A minibinder against diphthamide biosynthesis protein 2

The starting design was a 65-residue minibinder that laid two helices across a largely helical surface of diphthamide biosynthesis protein 2 from flowering plants (Mesangiospermae). All structures and effects on binding were computed rather than measured.

Target sequence, possibly a single domain: MKHLYAVRYDTAANQFSRDVSHLMKILRRRYYLVEKAKDANIVGILVGTLGVAGYLDIIEQMKNLIKTAGKKSYTLVMGRPNSAKLANFPECEVFVYVSCAQTALLDSKEFLAPVITPFEAVLAFSR

Starting binder sequence: SKEEEKLFNFLAKTLKESLEALEEVLEKIKKGESEEENRERALKIIARIIMSIKALIFIIKEMNQ

A model of the two together, with the target as the first chain:
Amino acid sequence: MKHLYAVRYDTAANQFSRDVSHLMKILRRRYYLVEKAKDANIVGILVGTLGVAGYLDIIEQMKNLIKTAGKKSYTLVMGRPNSAKLANFPECEVFVYVSCAQTALLDSKEFLAPVITPFEAVLAFSR
Amino acid sequence: SKEEEKLFNFLAKTLKESLEALEEVLEKIKKGESEEENRERALKIIARIIMSIKALIFIIKEMNQ
Repeated sequence: MKHLYAVRYDTAANQFSRDVSHLMKILRRRYYLVEKAKDANIVGILVGTLGVAGYLDIIEQMKNLIKTAGKKSYTLVMGRPNSAKLANFPECEVFVYVSCAQTALLDSKEFLAPVITPFEAVLAFSR
Repeated sequence: SKEEEKLFNFLAKTLKESLEALEEVLEKIKKGESEEENRERALKIIARIIMSIKALIFIIKEMNQ
């Protein structure tokens, strides 16, 4: 009985530790992408075709934020981004994706350049 | 400024949506639905929330200057 309870507690503690470690890896990737964005000279602003009218204000704010940071931007309207679509814009060193629902899914290793959120654009370009 | 306030309001709304997304994923985990996949999604949403909070804190500091 004592060994069964000990194994159960150890398993739960190990799972928590793995989840925390995994979260830290995800966060380190986000910070790394923010740092890469700080070094970029040309930024692509990705806008979903269904979201253009609803995001006009934030698109303009991203343009101004990038310009104030001394960088150039291009606004790119497309459906769901993928590596093939982003490869058409190799001059863009980083992309800001203006759609809250899709950003968690944009960490794919298939992208040629970093894709960040508007939150991360604030962290990278507001200096 | 008006521009900083608009940005804050957009990011705050997006943070709220992220919190709602996290609740949905946690409910799926409690029901045993694709637990490993949804655990991964939950961790990614949590990381996004942390970054969102950092950005909002930065904007609040800028608005107070």

On binder helix 1, L7 met target Q61 and V122, F10 rested against target Y55, I58 and P118, and L11 and T14 touched target F119. Binder helix 2 ran from target H22, past L23, L27 and Y31, to F119, V122, L123 and S126. Each design below was made from the best one so far, called the parent.

Design 1. The predicted grip of the variant with E40->Y and M51->D loosened greatly, and it could not be placed reliably on the target. In the parent, binder E40 hydrogen-bonded to target H22, and binder M51 lay against target R30, Y31 and E120. A carboxylate near E120 may have been costly, but the swaps were not separated.

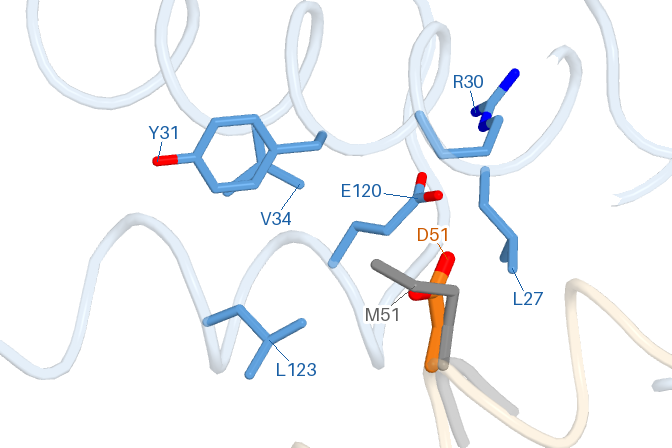
Binder M51->D near target R30, Y31 and E120, with the old side chain gray, the new one orange and target residues blue. In every panel, a dashed line is a polar contact in that particular model; the text counts only contacts that most of the models share.

Design 2. As a result of M51->G and S52->Y, much of the predicted affinity was lost, and no dependable complex emerged. Glycine removed the side chain that had met target R30, Y31 and E120, while tyrosine added bulk where serine had touched target F119. Either could have been responsible.

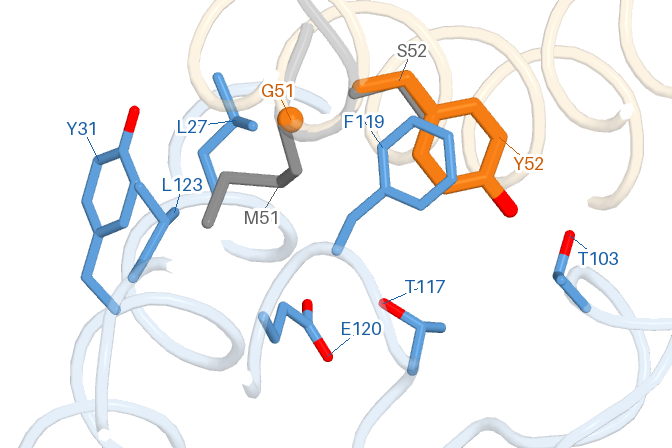
Binder M51->G and S52->Y with target Y31, F119 and E120.

Design 3. Carrying T14->E, the binder was predicted to attach more firmly, and this design became the parent. Glutamate lay against target F119 as threonine had, while binder L7 lost contact with target V122. The longer side chain may have fitted better or favored the helix, but the contacts did not explain the gain.

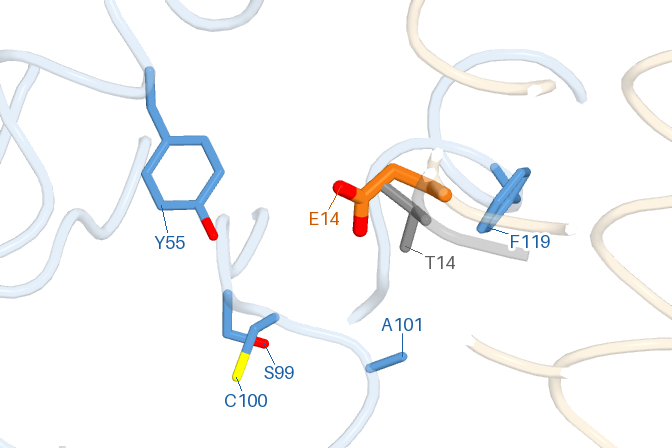
Binder T14->E with target Y55, A101 and F119.

Design 4. Computed affinity after L43->Y stood below that of the parent. Tyrosine kept leucine's contacts with target D19 and H22, reached L23 and hydrogen-bonded to D19. However, binder R39 lost its salt bridge to target D19 and its contact with Q15, which may have outweighed the new bond.

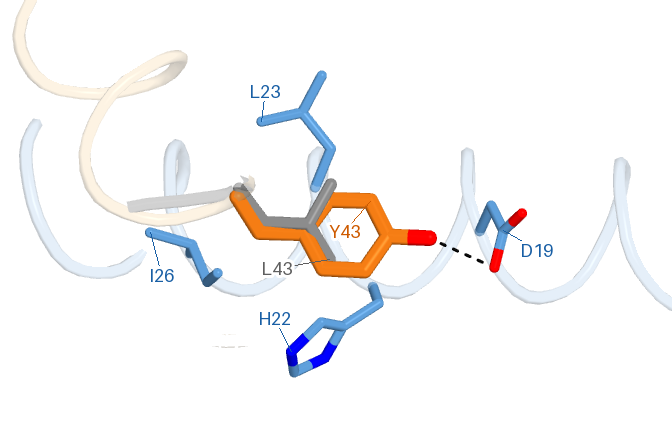
Binder L43->Y with target D19, H22 and L23.

Design 5. Binding was modelled for E3->K with L43->F, which together hurt it. Lysine gave up the hydrogen bond to target Q61. Phenylalanine still met target D19 and H22, but packing was lost between binder R39 and target Q15, and between binder E40 and target H22. Alongside design 4, this suggested that a ring at position 43 unsettled its neighbors, although the lysine may have contributed.

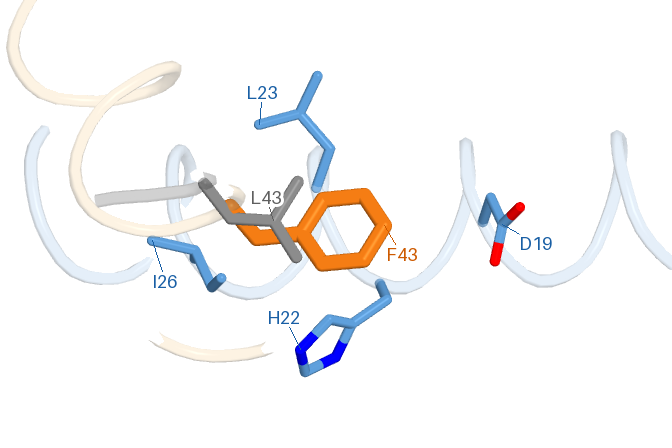
Binder L43->F with target D19, H22 and L23.

Design 6. The predicted grip of the S52->A variant neither tightened nor loosened, so the swap was not kept. Alanine sat against target F119 just as serine had, suggesting that the hydroxyl was dispensable.

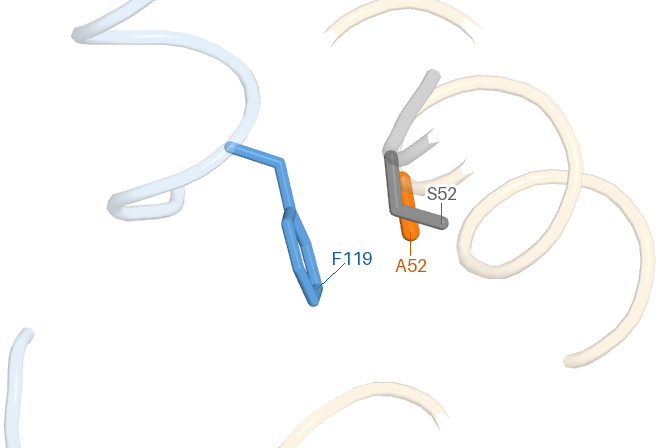
Binder S52->A beside target F119.

Design 7. With S18->L, predicted affinity was neither gained nor lost. Serine had only grazed target A101, whereas leucine reached target F119. This added nonpolar contact, on a ring the binder already flanked, brought no evident benefit, and serine stayed.

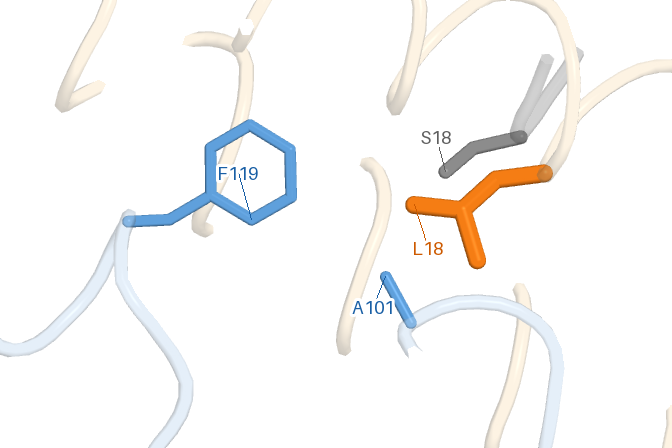
Binder S18->L with target A101 and F119.

Design 8. Carrying R39->T and K44->R, the binder was expected to attach with equal firmness. Threonine gave up the salt bridge to target D19 and the contact with Q15, while binder position 44 remained at the fringe, near target I26. Unless the new arginine compensated, the bridge mattered little, so its loss alone was unlikely to explain design 4. Neither swap was kept.

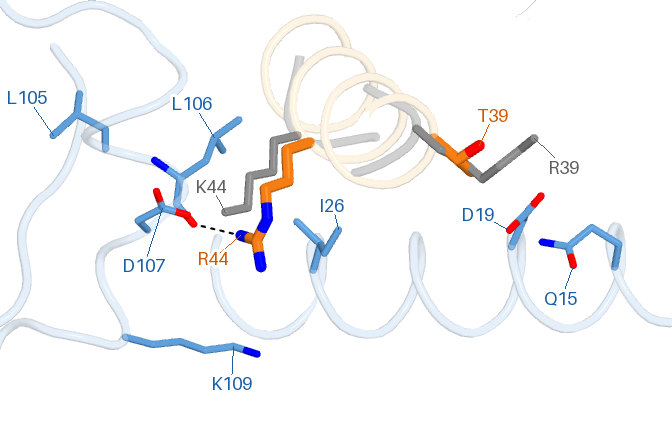
Binder R39->T and K44->R with target Q15, D19, I26 and D107.

Design 9. Predicted affinity after E3->N stood level with that of the parent, which was retained. The shorter, neutral asparagine only brushed target Q61, to which glutamate had hydrogen-bonded. A bond so near the binder's end may have offered little over hydrogen bonding to water.

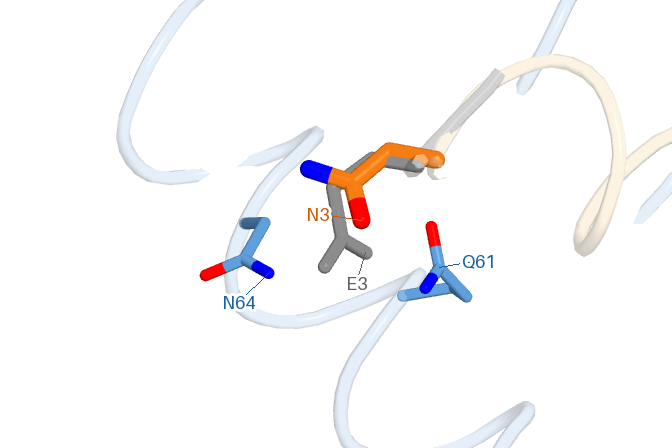
Binder E3->N with target Q61 and N64.

Design 10. Binding was computed for E3->Q, which neither helped nor hurt. Glutamine preserved glutamate's length but also lost the hydrogen bond, making only glancing contact with target Q61 and N64. Glutamate stayed, although its charge again appeared unnecessary.

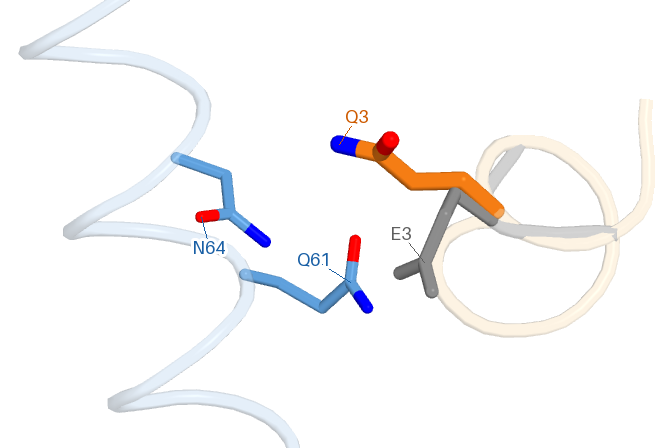
Binder E3->Q with target Q61 and N64.

Design 11. The modelled grip of the variant with S52->H and K61->R loosened sharply. Histidine still touched target F119, but binder E14 no longer did, and binder K44 gained contact with target L105. Neither residue at binder position 61 engaged the target consistently. Crowding at position 52 was therefore the likelier cause, in keeping with design 2, though neither design isolated it.

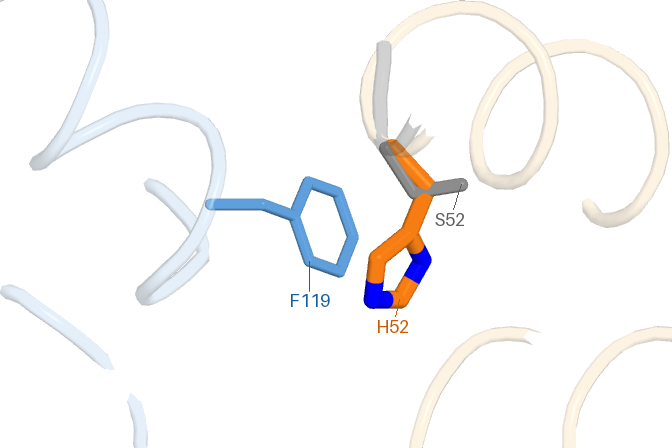
Binder S52->H beside target F119.

Design 12. As a result of E17->K, predicted affinity was neither gained nor lost. The side chain remained peripheral, skimming target Y55 instead of A101. Hydrogen bonds appeared from binder R48 to target T103 and from binder K54 to target Y31, without apparent benefit, and the parent stood.

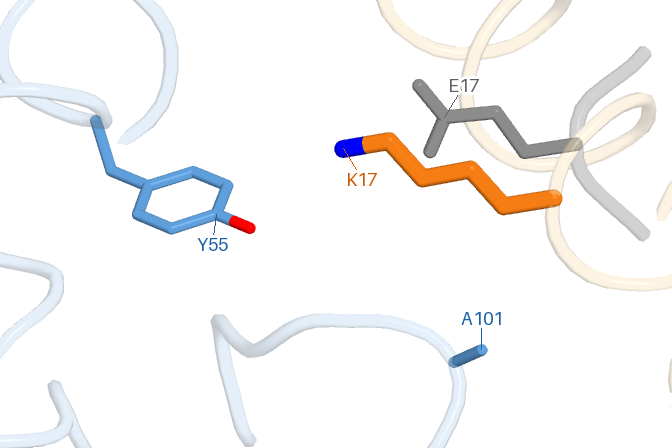
Binder E17->K with target Y55 and A101.

Design 13. Carrying E14->L, the binder was predicted to attach as firmly as the parent. Leucine met target P118 as well as F119, and binder L7 regained target V122. Glutamate was retained, but the tie suggested that its advantage over threonine lay in shape or helix preference more than in negative charge.

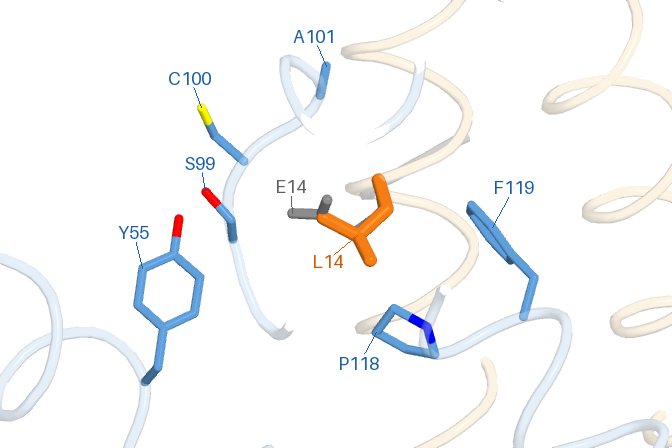
Binder E14->L with target P118 and F119.

Design 14. Computed affinity after I45->L and F58->R stood above that of the parent, and both swaps were carried forward. Leucine reached target loop residue A104, whereas isoleucine had made no lasting contact. Nearby, binder K44 met target L105, and binder R48 settled against target A104 and hydrogen-bonded to its backbone. Where phenylalanine had simply rested on target S126, arginine hydrogen-bonded to it and lay along target L123, a setting plausibly suited to a long chain with a polar tip. Neither swap could be credited alone.

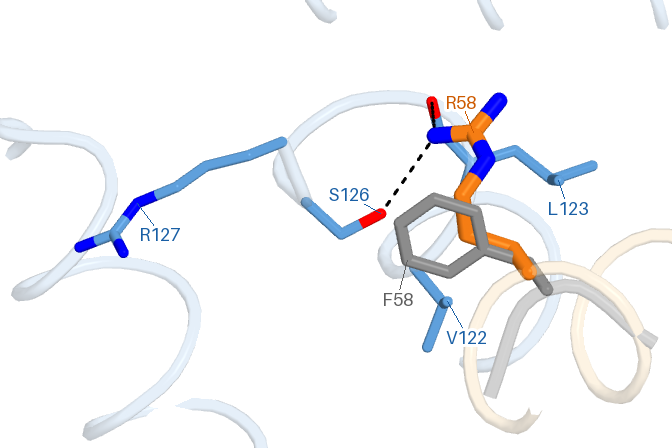
Binder F58->R with target L123 and S126.

Design 15. Binding was modelled for L11->A, which weakened it relative to the new parent. Alanine still touched target F119, but presumably covered less of the ring. Binder L7, F10 and R41 gained contacts with target V122, P118 and L105, respectively. However, binder L45 parted from target A104, and binder R48 lost its hydrogen bond to that residue and its contact with target L105.

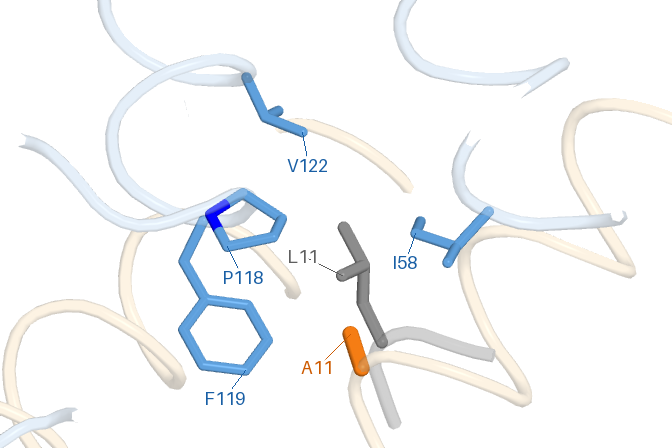
Binder L11->A with target I58, P118, F119 and V122.

Design 16. The predicted grip of the E14->R variant loosened drastically, leaving its position on the target uncertain. Threonine, glutamate and leucine had all been accommodated against target F119, so arginine's greater length, its positive charge or both were probably at fault.

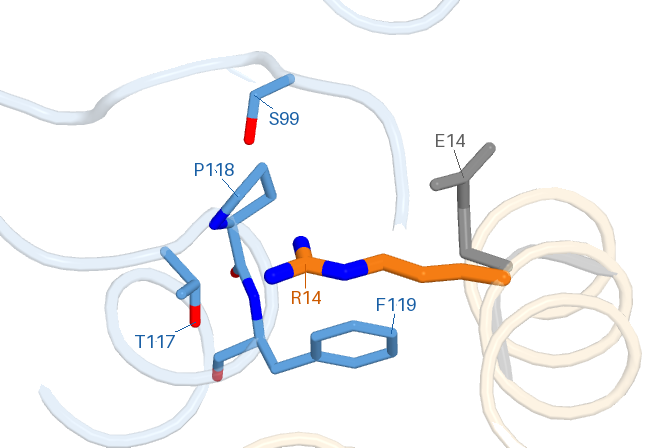
Binder E14->R, overlaid on the earlier design's pose, with target S99, T117, P118 and F119.

Design 17. As a result of E14->R and A55->M, predicted affinity fell steeply, again without a trustworthy binding mode. Binder A55 had nestled among target F119, V122 and L123, where methionine might not fit. Because the arginine swap was severely damaging alone, methionine's own effect remained unknown.

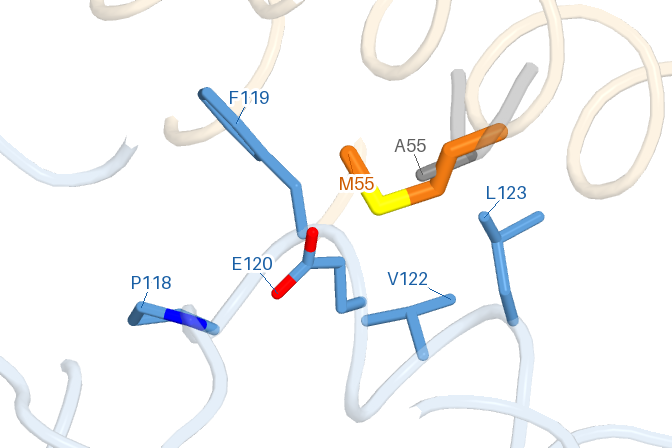
Binder A55->M with target F119, V122 and L123.

Design 18. Carrying L15->Y and R58->L, the binder was expected to attach with equal firmness, and neither swap was kept. Binder position 15 stayed marginal to target F119. Leucine at 58 kept target L123 and exchanged the S126 hydrogen bond for contact with V122. Binder E62 lost its bonds to target S126 and R127, while binder R48 gained target F119. Added packing may have offset the polar losses.

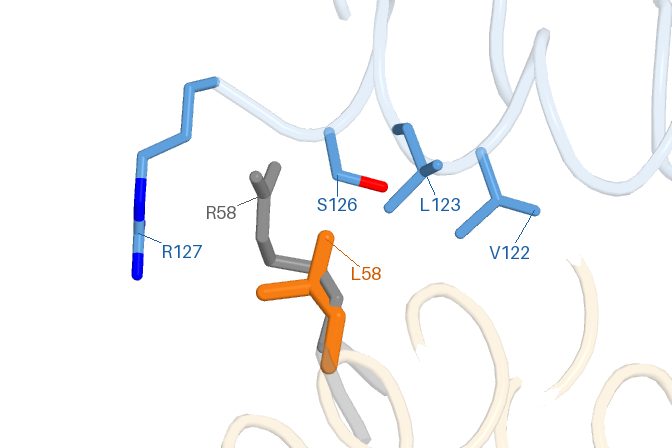
Binder R58->L with target V122, L123 and S126.

Design 19. Predicted affinity after K54->E and E62->L stood level with that of the parent, which was retained. Glutamate at 54 kept lysine's contacts with target Y31 and L123 and added a hydrogen bond to Y31. Leucine at 62 forfeited the bonds to target S126 and the R127 backbone. Binder R48 gained target F119 but lost L105 and the bond to A104. These changes either balanced or were individually minor.

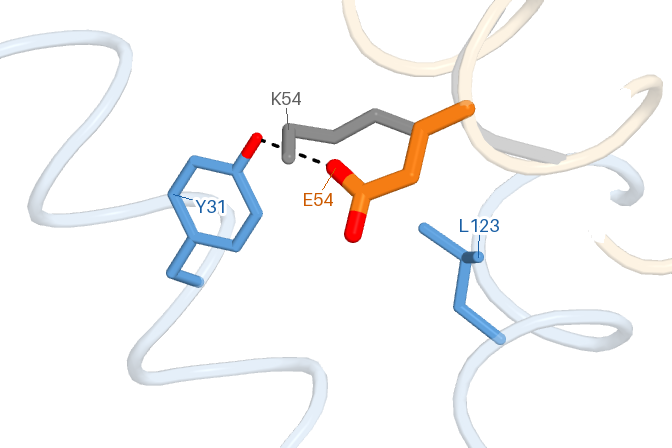
Binder K54->E with target Y31 and L123.

Design 14 was the best overall, carrying T14->E, I45->L and F58->R. It was predicted to bind far better than the starting design, and its interface was modelled with confidence.

Final binder sequence: SKEEEKLFNFLAKELKESLEALEEVLEKIKKGESEEENRERALKLIARIIMSIKALIRIIKEMNQ

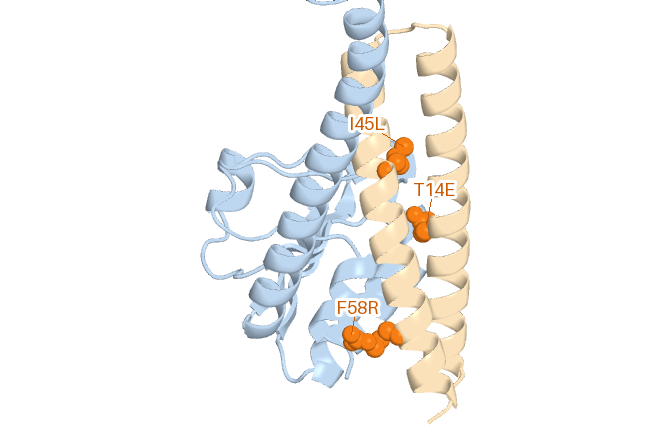
The final complex, with the target pale blue, the binder pale orange and the side chains from T14->E, I45->L and F58->R as orange spheres.

Overall, the predictions favored a binder that surrounded target F119 with closely sized side chains: leucine over alanine at position 11, glutamate or leucine at 14, and serine or alanine at 52, with binder A55 alongside. Along the target helix from D19 to Y31, they favored leucine at binder position 43, within a nonpolar stripe that included binder I46, A47, I50 and M51, none of those four varied alone. Leucine at 45 and arginine at 58 were favored as a pair, engaging the target's A104 loop and L123 and S126, although leucine at 58 served equally in one combination.

Individual hydrogen bonds and salt bridges from binder positions 3, 39 and 62 appeared negotiable. The predictions argued against arginine at 14, alanine at 11 and tyrosine at 43. On the weaker evidence of paired swaps, they also argued against phenylalanine at 43, bulky rings at 52, and aspartate or glycine in place of binder M51.